The starting design is a 72-residue minibinder that lays two helices and a stretch of loop against a transposase IS200-like domain-containing protein from Pseudomonadota. All structures and binding outcomes here are computer predictions, not measurements.

Target: MPNYRRAWVQGGTYFFTVTLRDRRSNLLVREIDRLRRVIAQTKLNHPFHIDAWVVLPEHMHCLWTLPPGDADFATRWKVIKSGFARRIPQGESRSIEQQIRGQRGIWQARYWEHLIRDKTDYQRHFDYIHINPVKHGWVTAVKDWPYSTFHRAVAKGIYTNDWAGDLLLNVRAAERR

Starting design: MISNQEIEEMLEEYFEKNGLEIGPFPSDPDVLQDLMEYTDENMSDEEQEKITVEDLIKFLKEMGVKIVKKNQ

Modelled complex:
Amino acid sequence: MPNYRRAWVQGGTYFFTVTLRDRRSNLLVREIDRLRRVIAQTKLNHPFHIDAWVVLPEHMHCLWTLPPGDADFATRWKVIKSGFARRIPQGESRSIEQQIRGQRGIWQARYWEHLIRDKTDYQRHFDYIHINPVKHGWVTAVKDWPYSTFHRAVAKGIYTNDWAGDLLLNVRAAERR
Amino acid sequence: MISNQEIEEMLEEYFEKNGLEIGPFPSDPDVLQDLMEYTDENMSDEEQEKITVEDLIKFLKEMGVKIVKKNQ
């Protein structure tokens, strides 16, 4: 069982799903170093805590905790998304209309945001983020996905290195849920 | 335009009332993001103001999402 005491969060905590328009792309992992730099630069001017983050080839999930009294995740995403898109090589697949209207229209127009309601909701989303590469079939073990806060969570004692979530452990039980 | 909070609330109410789920993850965020994108592609902002949960369920089925009874 994960030790969620070390994942404690205070204040406004949000879950996000942010997705490339081209769902067949691998751009996010191909340009992971650019993504990391843009995130780090954004945090300098618009502080927030990264509770969890996973990056898949064409989408990402994260949990952020914003400072007290600050709910402006929209500005943070605007800065991140535009900063990342500014350096994208030509040739990303898009419709002609999308190319004309949005020169850096690599992102889906909307992202999903969800205000974390309570501790159970937090734990569920924290686990969902870290199991997501296994859920999508990119790896068979959570520890094998490099673009994830899982490794930081192991170092902090939140997870064991062989953590696999309930999904794999419950397959034999032939769920009842 | 329907907000993602409204989509989430409508689906949660419907699934709870009917004992339904979308596979092994309750309220699967990947599915919810896909549904939001599908809705935006298939309905104008004005049409979304009148959207019903039945419309959302129809979209999930069109997307190939399997909606199943919760295992008891």

The binder's first helix lies along the target strand carrying Trp112, Glu113 and His114. Its second helix begins with Pro29 against target Phe15 and Tyr128, and with Asp30 hydrogen-bonded to target His59, His61, Tyr128, Asn132 and His136. It then runs past Trp112 toward target Arg110. Each candidate mutates the reference, the best design so far, and is compared with it.

What happens with N4S/Q5E, neighbouring mutations in the first helix?

Prediction: a large loss. Binder Asn4 packs against target Trp112 and hydrogen-bonds to Glu113 and its backbone, while Gln5 has no steady partner. The candidate cannot be placed reliably on the target, and either the shorter side chain or the added negative charge could be responsible.

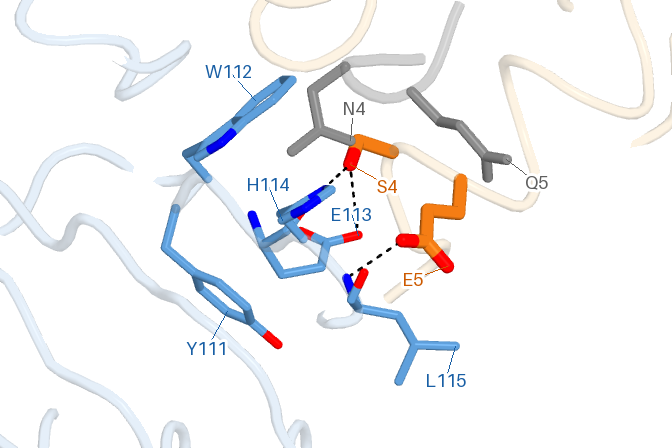
N4S/Q5E beside target residues Tyr111 to Leu115, with old side chains in gray, new ones in orange and the target in blue. Throughout, dashed lines are the polar contacts of just the one model drawn; some don't hold up in repeat predictions, and the text doesn't count them.

How does N4S fare when paired with I57V?

Prediction: this candidate binds better and becomes the reference. Binder Ser4 gives up the hydrogen bond to the Glu113 side chain but keeps the backbone bond and the packing on Trp112. Position 57, in the fourth helix, stays off the interface. The contacts do not explain the gain, but serine can evidently fit, which casts suspicion on Q5E in the previous candidate.

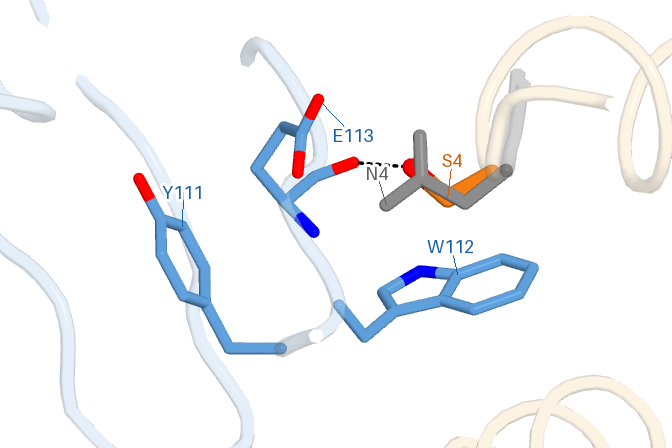
N4S with target Tyr111, Trp112 and Glu113.

What about exchanging hydrophobic side chains with F25M/L32Y?

Prediction: the pair is severely damaging, and no dependable pose emerges. In the reference, binder Phe25 rests on target Tyr128, Lys135 and Leu167, and Leu32 on Trp112. Flexible methionine may be a poor substitute for a flat ring, or tyrosine may be too bulky beside the tryptophan.

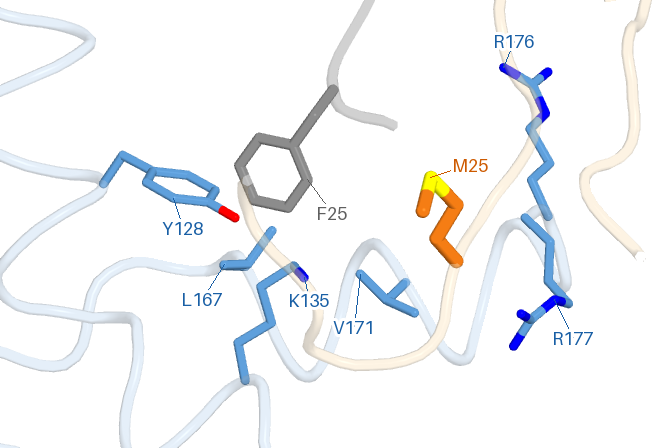
F25M overlaid on the reference pose, near target Tyr128, Lys135 and Leu167.

Do the conservative mutations M36L/E47D make a difference?

Prediction: they are tolerated, with little change, and the reference stays. Like methionine, binder Leu36 covers target Arg110, Tyr111 and Trp112, so either greasy side chain seems to suit this patch. Position 47 has no steady contact before or after. Elsewhere, Ser4 picks up a hydrogen bond to Glu113.

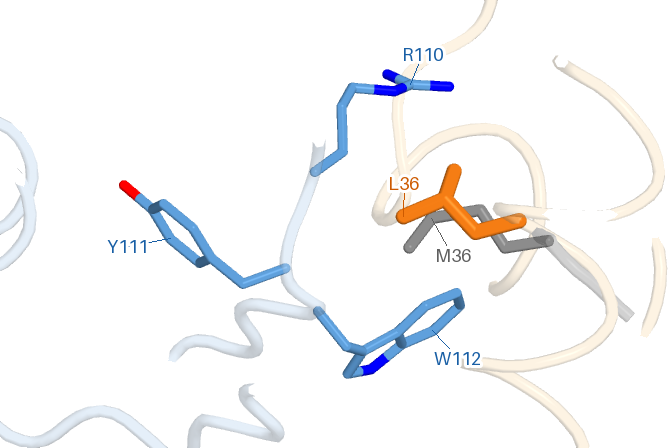
M36L against target Arg110, Tyr111 and Trp112.

And if the combination is S27G/M36L?

Prediction: a gain, and both mutations are carried forward. Binder Leu36 keeps the same partners, and Gln33 now also packs on target Tyr111. Position 27 makes no steady contact, but glycine may help the loop turn into the second helix. The earlier neutral result with M36L points toward S27G, although neither is tested alone.

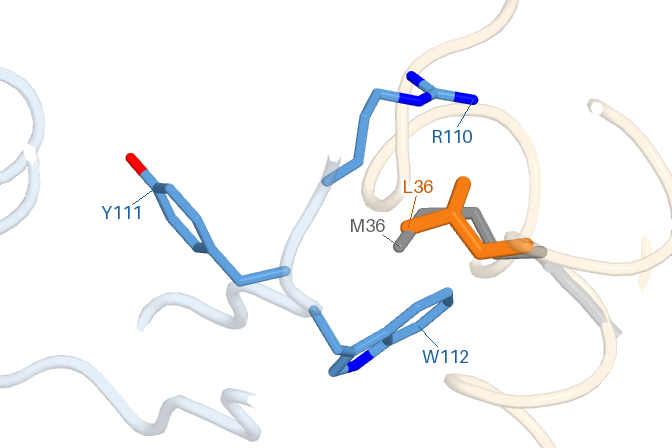
M36L beside target Arg110, Tyr111 and Trp112.

Does D45E, in the third helix, matter?

Prediction: the candidate binds worse. Neither side chain at binder position 45 engages the target, so contacts offer no explanation. Aspartate often caps the start of a helix, and the longer glutamate may do that less well.

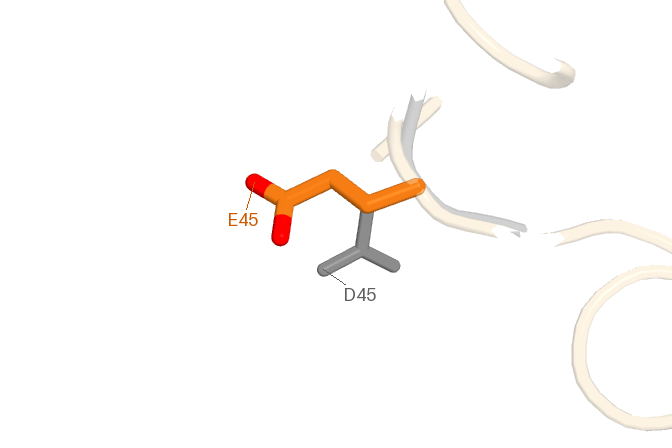
D45E, with no target residue close enough to be drawn.

What comes of E8Q/P29A, one mutation in each interface helix?

Prediction: a large loss, with the binder shifting position. Binder Glu8 packs on target Trp112 and His114, hydrogen-bonds to His114 and forms a salt bridge with Arg117. Neutral Gln8 keeps only the Trp112 contact. Ala29 loses the packing that proline's ring makes with target Phe15 and Tyr128. Both changes plausibly contribute.

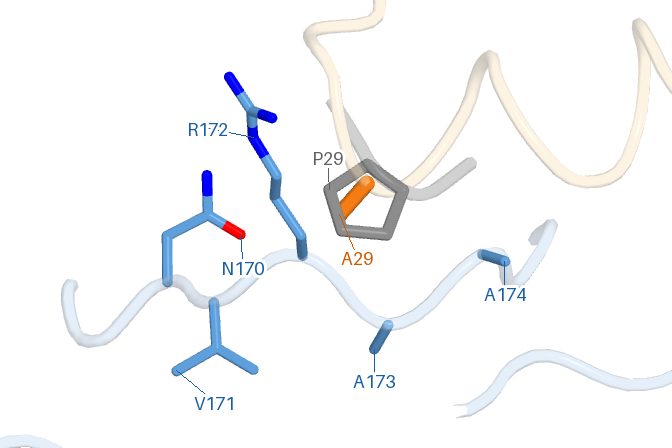
P29A with the old binder laid onto the new pose, near target residues Asn170 to Ala174.

How does the second helix respond to P29R/D40N?

Prediction: the candidate binds far worse and has no reliable pose. Arginine puts a long, charged side chain where compact binder Pro29 meets the target's aromatic rings. Asparagine removes the charge behind the salt bridge from binder Asp40 to target Arg110. Either could account for the result.

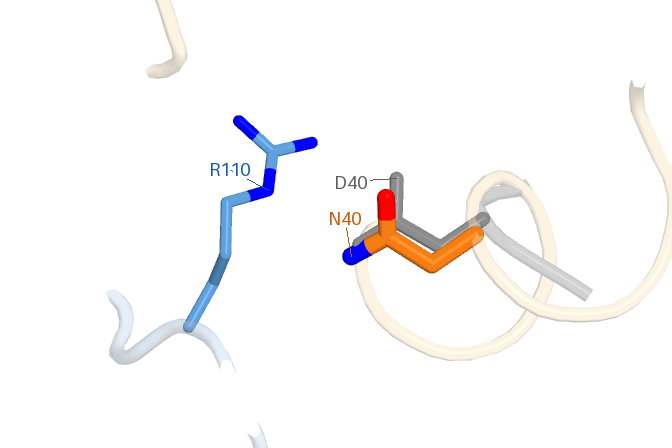
D40N overlaid on the reference pose, beside target Arg110.

What is the effect of E12D/P24H?

Prediction: a heavy loss. Binder Glu12 forms a salt bridge with target Arg117, whereas Asp12, equally charged but shorter, finds no steady partner. His24 only grazes target Val171, and replaces a proline that has no steady contact but may stiffen the binder's loop. Lost reach and a looser loop are both possible causes.

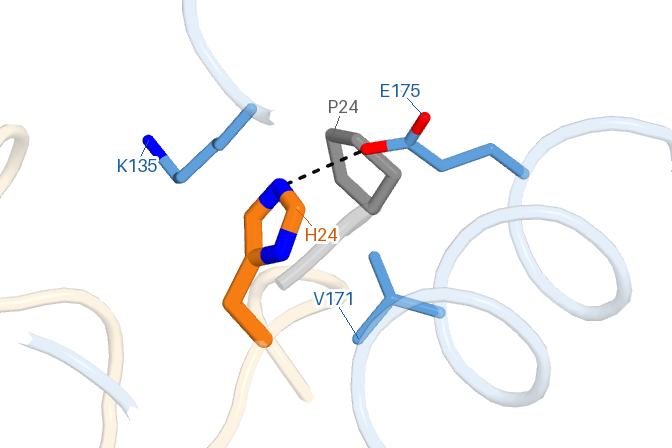
P24H with the old binder laid onto the new pose, near target Lys135, Val171 and Glu175.

What does E37K/N71V do, with its charge reversal in the second helix?

Prediction: it is tolerated, about level with the reference, which stays. Binder Glu37 has no salt bridge in this reference and simply packs against target Gln108, as lysine's long side chain also can. Position 71, in the tail, remains free of steady contacts. Binder Phe25 loses its packing on target Tyr128 at no evident net cost.

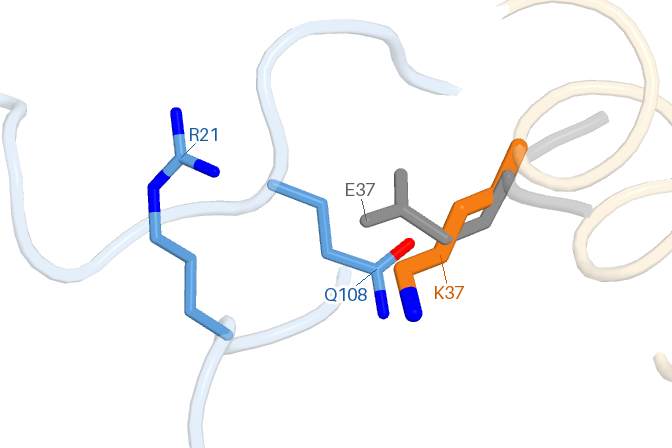
E37K near target Arg21 and Gln108.

What if E21Y puts an aromatic ring on the binder's first strand?

Prediction: a loss. Neither glutamate nor tyrosine holds a steady target contact here. Elsewhere, binder Glu37 gains a salt bridge to target Arg23, while Gln33 loses a hydrogen bond to Gln108. The contacts give no clear cause, though removing an acid may weaken long-range attraction to the target's arginines.

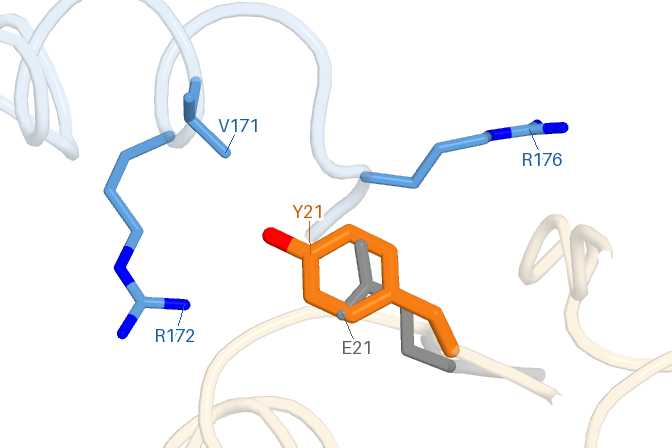
E21Y near target Val171, Arg172 and Arg176.

How does the combination M1R/E21Y compare?

Prediction: it also binds worse than the reference. Binder Arg1 packs on target Arg110 as methionine does, but brings like charges together. Tyr21 again has no steady partner, and Asp28 gains packing on target Tyr128. Since E21Y is damaging alone, the loss cannot be pinned on that repulsion.

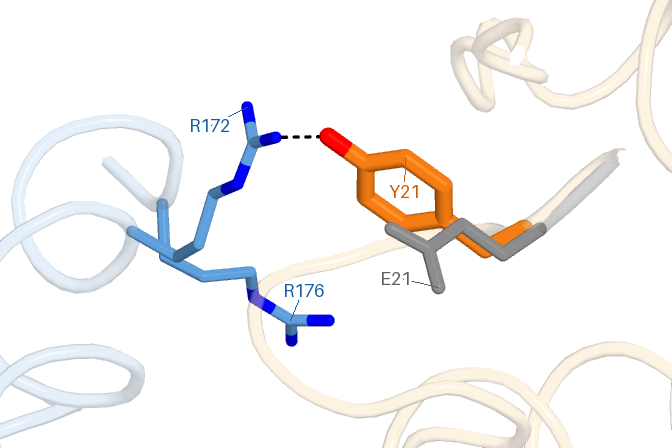
E21Y with target Arg172 and Arg176.

What happens when S4Y/D40Y places tyrosines in both interface helices?

Prediction: a large loss, with no trustworthy pose. Small binder Ser4 sits against target Trp112 and bonds to the Glu113 backbone, where a ring may not fit. Tyr40, meanwhile, cannot reproduce the salt bridge to target Arg110. Their effects cannot be separated.

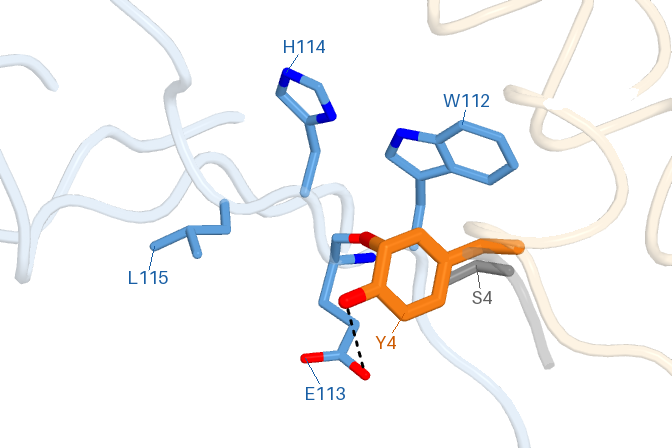
S4Y beside target Trp112, Glu113, His114 and Leu115.

What about S4P/D40E at the same positions?

Prediction: this too is severely damaging, and the binder's placement is uncertain. Proline has neither a hydroxyl nor a backbone NH to donate a hydrogen bond to target Glu113. Binder Glu40 keeps its charge, but its extra length may alter the pairing with Arg110. The result does not show whether glutamate alone would be tolerated.

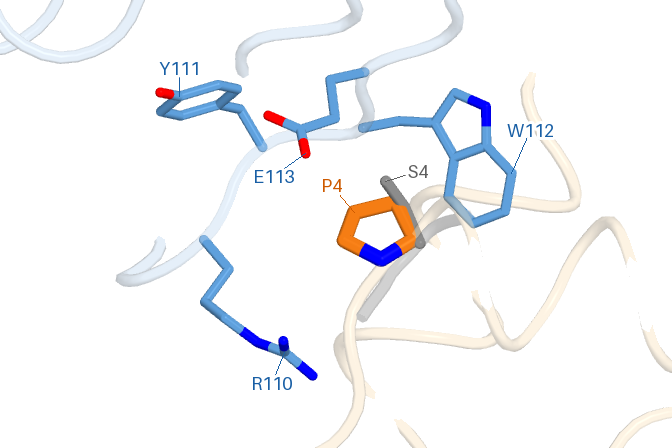
S4P overlaid on the reference pose, beside target residues Arg110 to Glu113.

What does T39I do in the second helix?

Prediction: it is advantageous and is carried forward. Binder position 39 has no steady target contact either way, so the effect is probably indirect, perhaps through better packing within the binder. Glu37 gains the salt bridge to target Arg23 and Gln33 loses its bond to Gln108, but the same exchange accompanies the loss with E21Y, so it is unlikely to be the explanation.

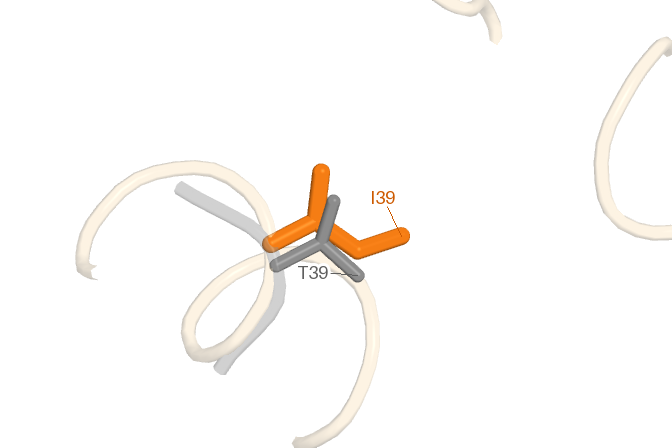
T39I, with no target residue near enough to be shown.

The best design overall carries N4S/S27G/M36L/T39I/I57V. It is predicted to bind far better than the start, with a confidently modelled interface.

Final design: MISSQEIEEMLEEYFEKNGLEIGPFPGDPDVLQDLLEYIDENMSDEEQEKITVEDLVKFLKEMGVKIVKKNQ

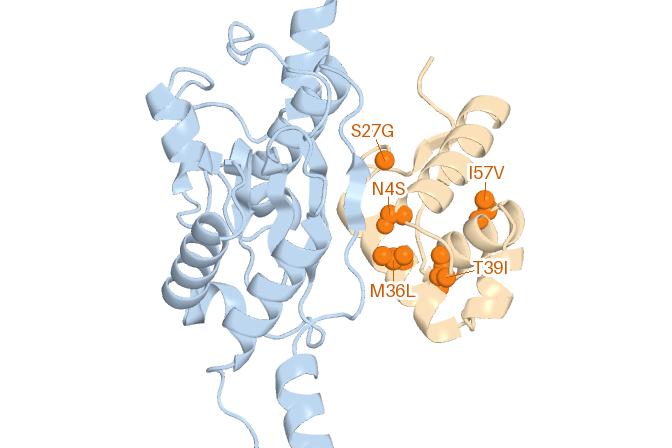
The whole final complex, with the target in pale blue, the binder in pale orange and side chains that differ from the start as orange spheres.

The predictions favor a binder that surrounds target Trp112 with a small polar Ser4 and the aliphatic Ile7, Leu32 and Leu36, and that sets compact Pro29 against target Phe15 and Tyr128. They also favor acids facing the target's basic residues: binder Glu8 and Glu12 at Arg117, Asp40 at Arg110, Asp34 at Arg23, and Asp28 and Asp30 at Lys135. Asp30's polar network and Gln33's bonds to the target backbone are present in both the starting and final designs, though neither residue is mutated. Position 37 accepts either charge in the setting tried.

Candidates that neutralize or resize the acids at 8, 12 or 40, replace Pro29, change Phe25 and Leu32, or put tyrosine or proline at 4 are all predicted to bind far worse. Each involves paired mutations, so individual blame is uncertain. Away from the interface, the predictions favor keeping Glu21 and Asp45 and adopting Ile39, with weaker evidence for Gly27 and Val57.